Student: The target is a DUF2283 domain-containing protein from a Planctomycetota bacterium: MRILYDRQTDTAYLLLSDDAEKSRTHACDPIDVNGEINLDFGPDGELIGLEVQQARRMLPADLLATAEKKRISSRIAPPSVPPPMT

The starting binder is a nanobody: QVQLQESGGGLVQAGGSLRLSCAASGNTDNISDVGWYRQAPGKERELVAGIFNYSIKMYADSVKGRFTISRDNAKNTVYLQMNSLKPEDTAVYYCAVTVDGEDDDDDPPYYWGQGTQVTVSS

The two are predicted to dock like this:
């Protein structure tokens, strides 16, 4: 299991599987979990990852201290500009 | 900074297969996201397949089951295996990568290749 932490957005991603394919995302009810937690599932219905926002509040500090400091992509977006010609 | 070179495009009959390669060079140590995009004439560029957050694969609905993205970190190379090709897959295919910034850029730019033409004849 790898834990990624984006210091700029205070977002953590818990990678539960290597080399996984994402099929769908379930957004937890923000009132029920008092925050924003998104669950990523693979095509066979397995949980492959968790996105946790406000990670300093939502995760144990000792767990977050082990995280790799990385930027986290939370969505696919098309580029807004054409590829550079250089 | 990262330089990308696509290869493996060409002309193929419908139902055929091609394997695209994207070789990365330069400062490749922190490539976090990699993807293949395509642009057909008169259309907007679209994501075809990507590997995000170092390991999570995603595919456009139109290619699921036919295309497979993979990555060889030892060779700094990303592949797109394209099977059961259709004329609608005809496009220029681009690879792109994101590199983790050191501390605090909000939107690090994608580094893009120059593209490789894929043409699928009926």
């Amino acid at each position: 299991m790898r834990i990624l932490y984006d210091r700029q957005t205070d977002t953590a991603y818990l990678l539960l599987s290597d080399d996984a394919e994402k099929s769908r995302t379930h957004a937890c009810d923000p009132i029920d979990v008092n925050g924003e937690i998104n669950l990523d599932f693979g095509p066979d219905g397995e949980l492959i990852g968790l996105e946790v926002q406000q990670a300093r509040r939502m995760l144990p500090a000792d767990l977050l201290a082990t995280a790799e400091k990385k930027r986290i992509s939370s969505r696919i977006a098309p580029p807004s500009v054409p590829p550079p010609m250089t | 900074q990262v330089q990308l070179q696509e290869s493996g495009g060409g002309l193929v009959q419908a139902g055929g297969s091609l394997r695209l390669s994207c070789a990365a060079s330069g400062n490749t140590d922190n490539i976090s996201d990699v993807g293949w995009y395509r642009q057909a004439p008169g259309k907007e560029r679209e994501l075809v397949a990507g590997i995000f957050n170092y390991s999570i694969k995603m595919y456009a609905d139109s290619v699921k089951g036919r295309f497979t993205i993979s990555r060889d970190n030892a060779k700094n190379t990303v592949y797109l295996q394209m099977n059961s090709l259709k004329p609608e897959d005809t496009a220029v295919y681009y690879c792109a990568v994101t590199v983790d910034g050191e501390d605090d850029d909000d939107d690090p730019p994608y580094y893009w290749g120059q593209g490789t033409q894929v043409t699928v004849s009926s």

Where do they meet?

Tutor: Numbering each chain sequentially, the binder's CDR2 lies against target strand residues Tyr13, Leu15 and Ala20 to Lys22. CDR3 meets the target loop around Lys70 and Arg71, and the framework touches the target's proline-rich tail. All structures and binding outcomes here are computed, not measured.

Student: Is binding preserved in the CDR3 mutant p.Asp103Thr?

Tutor: Yes, essentially preserved in the prediction. Asp103 has no stable partner, and threonine only grazes target Arg71. The starting design remains the running best.

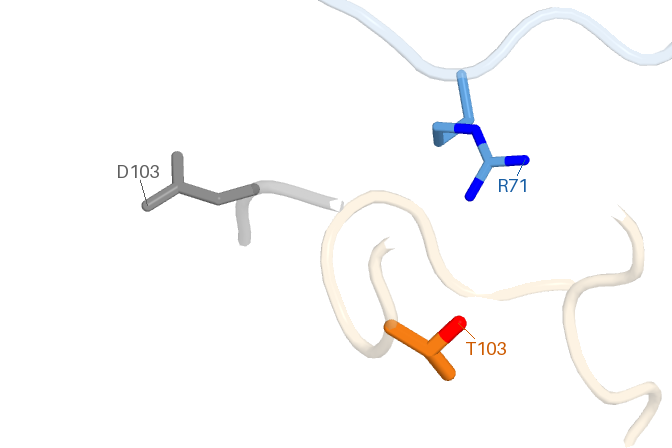
p.Asp103Thr beside target Arg71, with the old side chain gray, the new orange and target residues blue. The close-ups each come from a single predicted structure, whose polar contacts are dashed; the text follows the consensus of the predictions, so the two can differ.

Student: Would p.Pro108Glu be a gain or a loss?

Tutor: Neither, as modelled, so it is dropped. This CDR3 position goes from brushing target Arg71 to packing and forming a salt bridge with it. Binder Tyr54 loses its hydrogen bond to target Lys70, perhaps offsetting that.

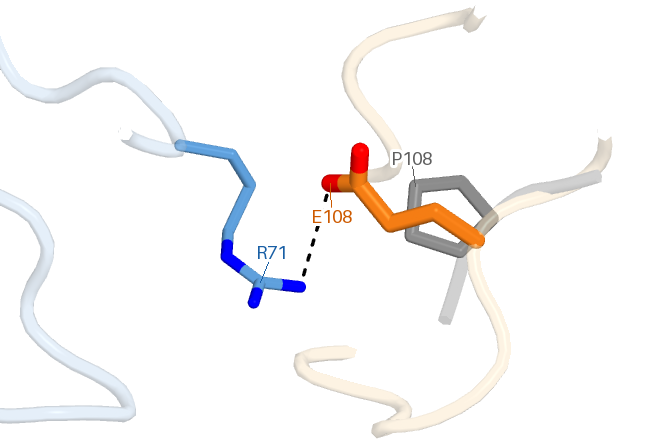
p.Pro108Glu beside target Arg71.

Student: How does p.Asp100Phe affect the thermodynamic favourability of binding?

Tutor: It is predicted to go up, making this the running best. In CDR3, Asp100 has a salt bridge to target Lys70 and a hydrogen bond to the target's Arg71 backbone. Phenylalanine instead lies along target Arg71, Ile72 and Ser73, while binder Tyr54 takes over that backbone bond and reaches target Leu4. Covering this loop seems worth more than pairing charges.

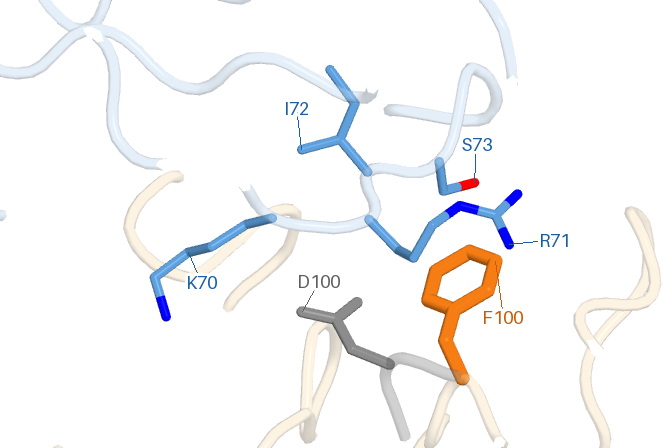
p.Asp100Phe with target Lys70 to Ser73.

Student: Does binding survive p.Tyr54Ala?

Tutor: Predicted binding is reduced, so Tyr54 stays. The mutant has no reliable pose, but alanine lacks the ring that rests on target Leu4 and Lys70, and has no hydroxyl for hydrogen bonding. This CDR2 tyrosine is probably an anchor.

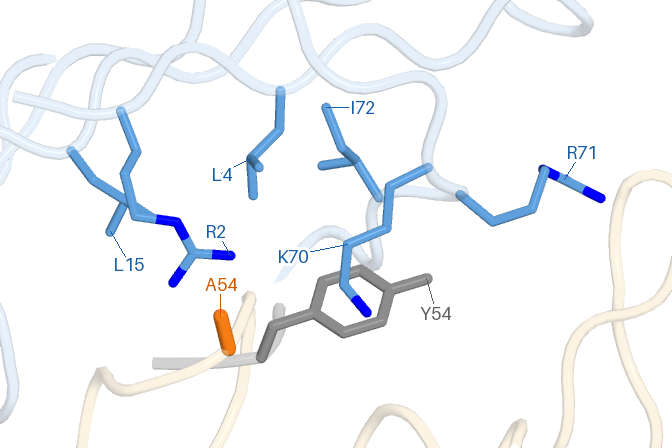
p.Tyr54Ala with target Leu4, Lys70 and Arg71.

Student: Is p.Phe52Trp/p.Ile56Phe/p.Thr98Asn/p.Asp104Leu a gain or a loss?

Tutor: A predicted loss, and it is discarded. Beforehand, Phe52 touches target Pro78, Ile56 nestles against target Tyr13, Leu15 and Lys22, Asp104 bonds to target Gln8 and Arg71, and Thr98 has no regular partner. Larger rings might crowd the site, and leucine cannot form a salt bridge, but the new pose is uncertain and no swap is isolated.

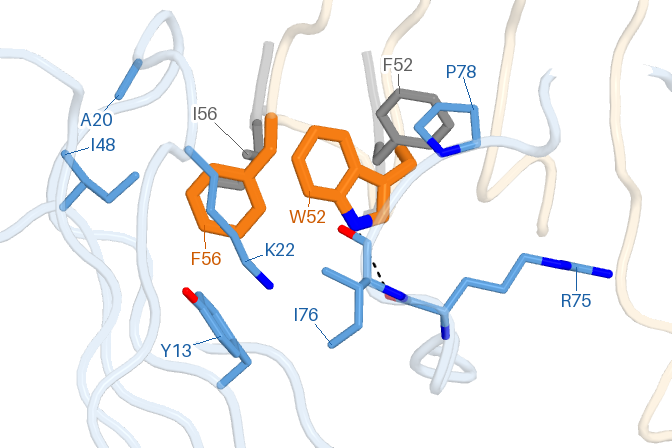
p.Phe52Trp/p.Ile56Phe with target Tyr13, Lys22, Ile76 and Pro78.

Student: What happens to favourability with p.Ser32Asp/p.Phe52Val/p.Tyr54Glu/p.Ser55Ile?

Tutor: It falls sharply in the prediction, so the running best stands. Originally Ser32 skims target Arg71, Phe52 meets target Pro78, and Ser55 meets target Leu15. Replacing the Tyr54 ring with a charge near target Leu4 plausibly hurts, echoing the alanine mutant, though four swaps and no trustworthy pose leave the cause open.

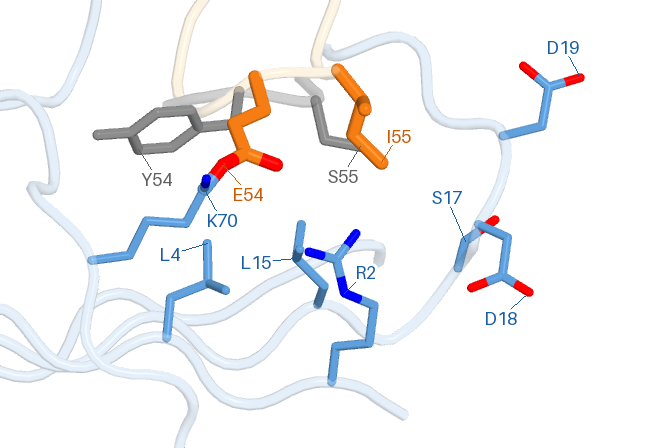
p.Tyr54Glu/p.Ser55Ile with target Leu4, Leu15 and Lys70.

Student: Is binding preserved with p.Lys57Tyr?

Tutor: Essentially, by prediction, and Lys57 stays. Tyrosine gives up the salt bridge to target Asp19 but still leans on it, and the backbone hydrogen bonds to target Ala20 and Lys22 persist. That strand-like pairing may matter more than the charge, although new contacts elsewhere could compensate.

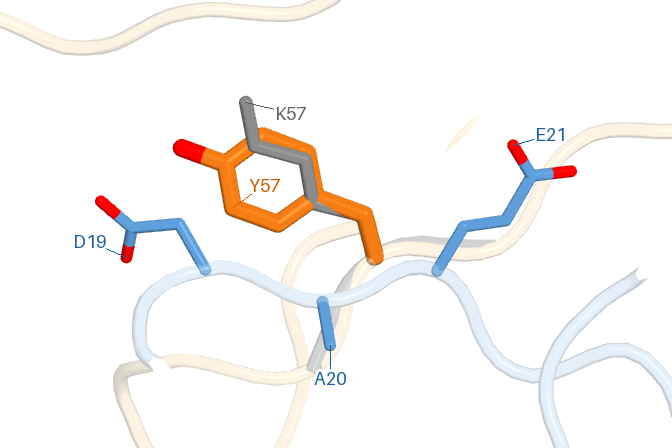
p.Lys57Tyr with target Asp19, Ala20 and Glu21.

Student: Would p.Phe100Tyr help or hurt binding?

Tutor: Neither is expected, so Phe100 stays. Tyrosine still covers target Arg71 and Ile72, adding hydrogen bonds to target Ser73 and the Ile72 backbone, while binder Tyr54 leaves target Leu4. The shared ring seems to be what matters.

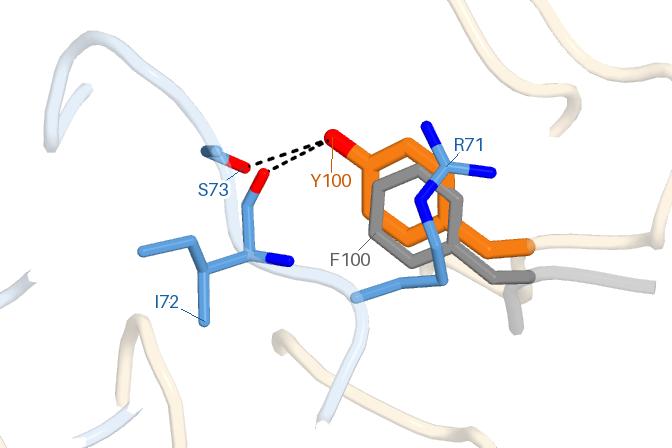
p.Phe100Tyr with target Arg71, Ile72 and Ser73.

Student: How does favourability respond to p.Met58Glu?

Tutor: It is computed to be about the same, so methionine remains. In CDR2, packing against target Lys22 becomes a salt bridge with it. Lysine offers both a hydrocarbon stem and a charged tip, which may explain why either partner serves.

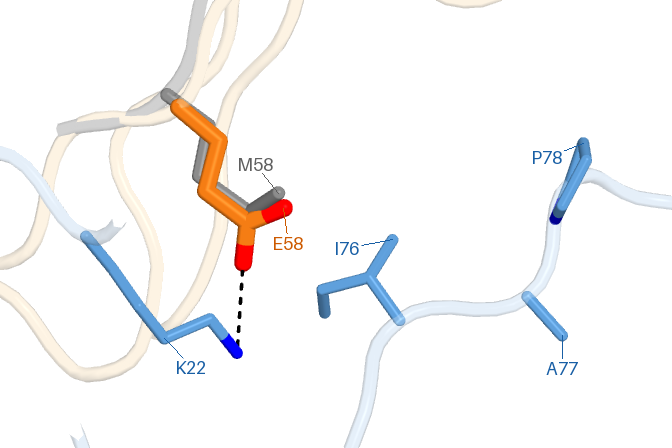
p.Met58Glu with target Lys22 and Ile76 to Pro78.

Student: Is binding preserved with p.Thr98Ser?

Tutor: Essentially, in the prediction. Neither side chain holds a contact with the target from this CDR3 position, and the swap is left behind.

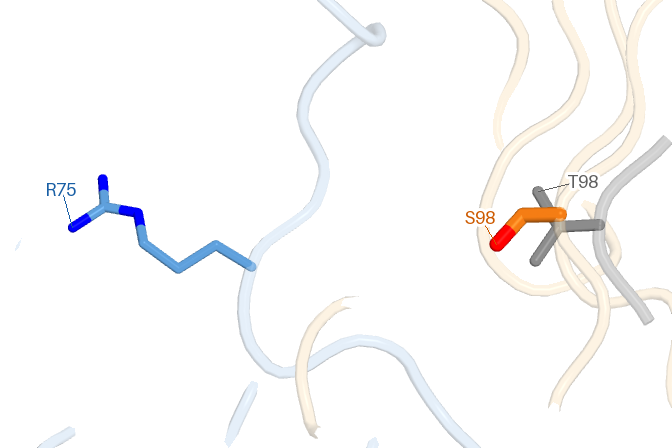
p.Thr98Ser with target Arg75.

Student: Would p.Asn53Val be a gain or a loss?

Tutor: A predicted gain, and it becomes the running best. Asn53 in CDR2 touches target Ile72 and Ser73, hydrogen bonding to the latter's backbone. Valine settles against target Tyr13 instead, and binder Asp105 gains a backbone hydrogen bond to target Arg71. A small nonpolar branch probably suits the hydrophobic strand face better than an amide, which is costly to strip of water.

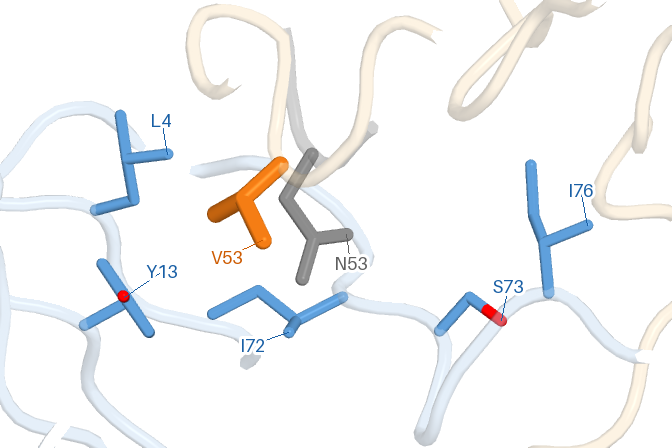
p.Asn53Val with target Tyr13, Ile72 and Ser73.

Student: How is favourability affected by p.Ser32Gly/p.Phe52Ile/p.Ser55Thr/p.Thr98Val?

Tutor: It is predicted to go up, and all four join the running best. Ile52 keeps phenylalanine's contact with target Ile76 and adds target Lys22. Val98 grazes target Ser73, while Gly32 in CDR1 gives up faint contacts with that loop. Thr55 loses serine's hydrogen bond to the target's Asp18 backbone and sits more loosely by target Leu15. Binder Tyr110 also gains target Pro78. Better nonpolar fit may be responsible, but no single swap can take the credit.

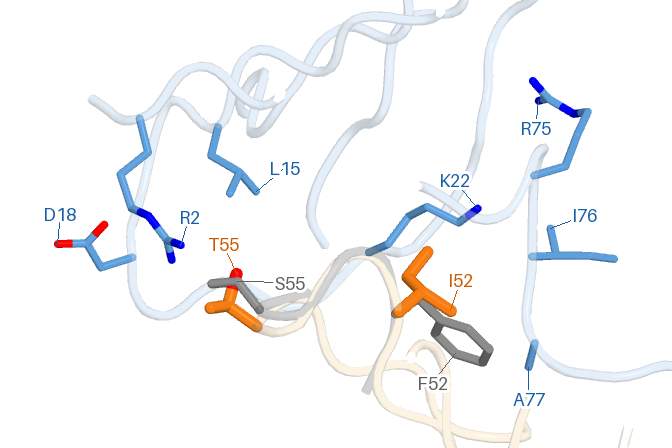
p.Phe52Ile/p.Ser55Thr with target Leu15, Asp18, Lys22 and Ile76.

Student: Does p.Ile52Gln/p.Thr55Gly/p.Asp106Glu/p.Tyr110Val preserve binding?

Tutor: No, it is steeply reduced, as modelled, and none of the swaps is kept. Gln52 loses isoleucine's packing against target Lys22 and Ile76, and Val110 leaves target Pro78 and Pro79. Binder positions 55 and 106 touch only lightly before and after. Unchanged neighbours suffer too: Val53 leaves target Tyr13, and Tyr54 lets go of target Lys70 and Arg71. Together the swaps seem to unseat CDR2.

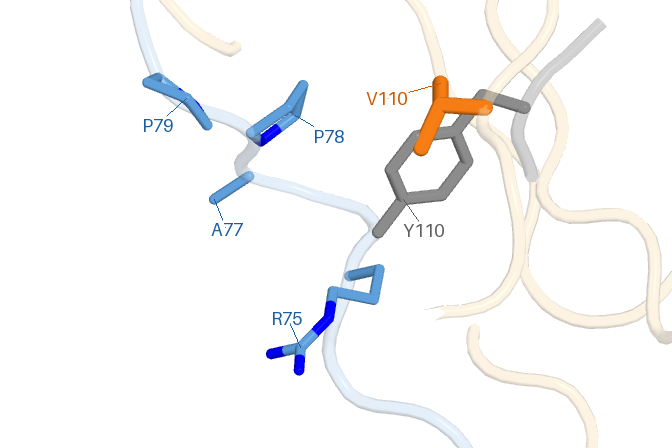
p.Tyr110Val with target Arg75, Pro78 and Pro79.

Student: Gain or loss for p.Glu102Asp?

Tutor: Neither one in the prediction, and Glu102 stays. Its backbone hydrogen bond to target Gln8 fades to a light touch, suggesting that this CDR3 bond contributes little.

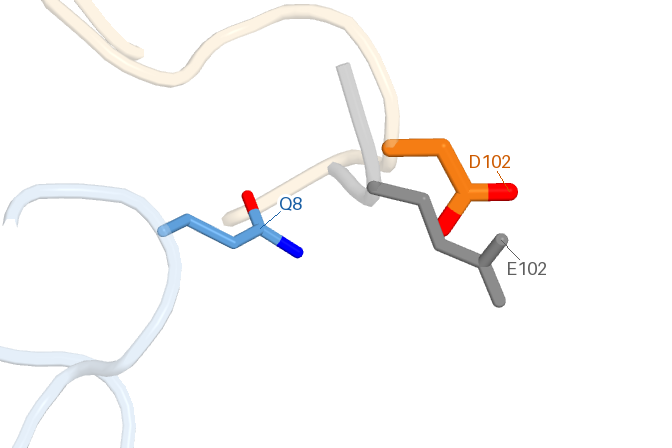
p.Glu102Asp beside target Gln8.

Student: What does p.Tyr110Ile do to favourability?

Tutor: It is essentially unaffected, as computed, so tyrosine remains. Isoleucine trades target Pro78 and Pro79 for target Arg75, while binder Thr55 gains contacts with target Leu15 and Asp18. The ring's proline contacts look replaceable, so their loss alone may not explain the steep drop in the mutant containing Val110.

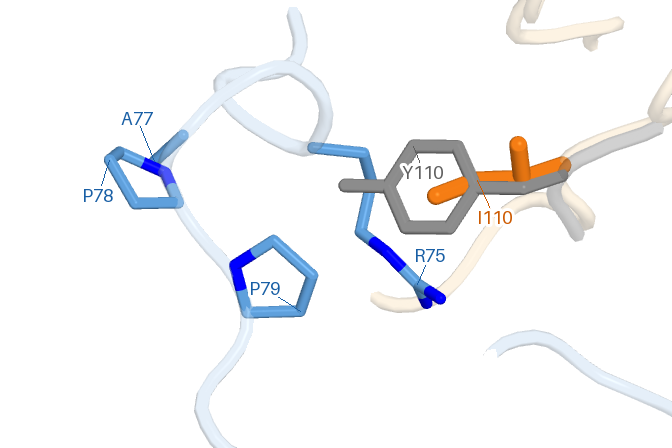
p.Tyr110Ile with target Arg75, Pro78 and Pro79.

Student: Is binding maintained with p.Ile52Val/p.Phe100Gln/p.Gly101Asp/p.Asp104Tyr?

Tutor: No, it is predicted to weaken, and the mutant is set aside. Val52 loses target Lys22, and Gln100 loses target Ile72. Asp101 retains glycine's backbone hydrogen bond to target Arg71, and Tyr104 gains one as binder Asp105 loses its own. Thinner nonpolar packing is a plausible cause, though the swaps cannot be separated.

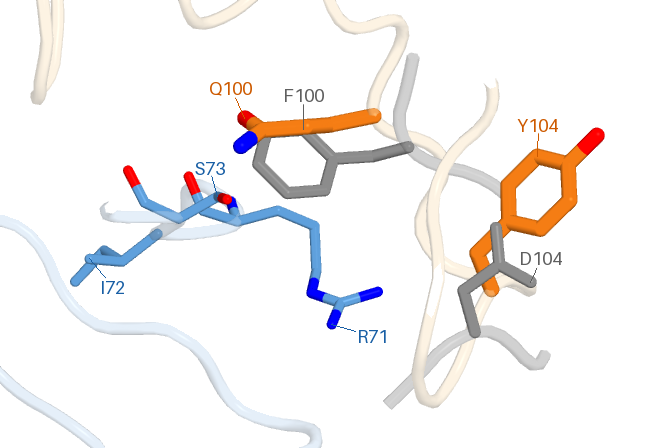
p.Phe100Gln/p.Asp104Tyr with target Arg71, Ile72 and Ser73.

Student: Which design is best overall?

Tutor: The one carrying p.Ser32Gly/p.Phe52Ile/p.Asn53Val/p.Ser55Thr/p.Thr98Val/p.Asp100Phe. It has a confidently modelled interface and far better predicted binding than the start: QVQLQESGGGLVQAGGSLRLSCAASGNTDNIGDVGWYRQAPGKERELVAGIIVYTIKMYADSVKGRFTISRDNAKNTVYLQMNSLKPEDTAVYYCAVVVFGEDDDDDPPYYWGQGTQVTVSS

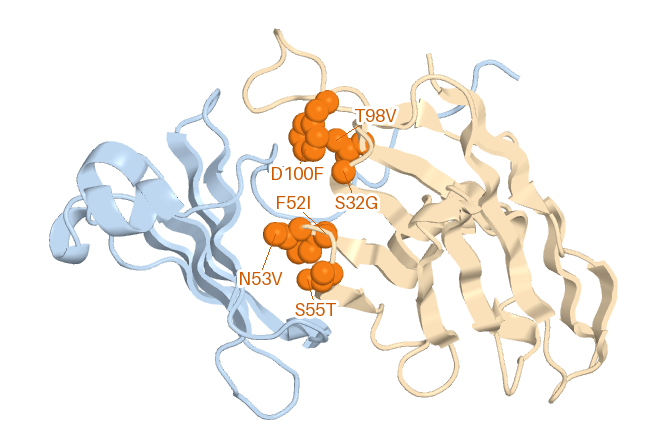
The final complex, with the target pale blue, the binder pale orange and side chains that differ from the start as orange spheres.

Student: So what does this target want from a binder?

Tutor: The predictions favour nonpolar CDR2 side chains: Val53 and Ile56 on target Tyr13 and Leu15, and probably Ile52 on target Lys22 and Ile76. They also favour aromatic rings along the target's Lys70 to Ser73 loop, with tyrosine at binder position 54 and phenylalanine or tyrosine at 100. Backbone pairing from binder position 57 to target Ala20 and Lys22 runs alongside this packing.

Extra salt bridges bring no clear predicted benefit, and binder positions 57, 58, 102, 103, 108 and 110 tolerate the single swaps tried. The predictions argue against removing the Tyr54 ring and, less certainly because those swaps come in groups, against glutamine at binder position 52 or 100 and bulkier rings at 52 and 56.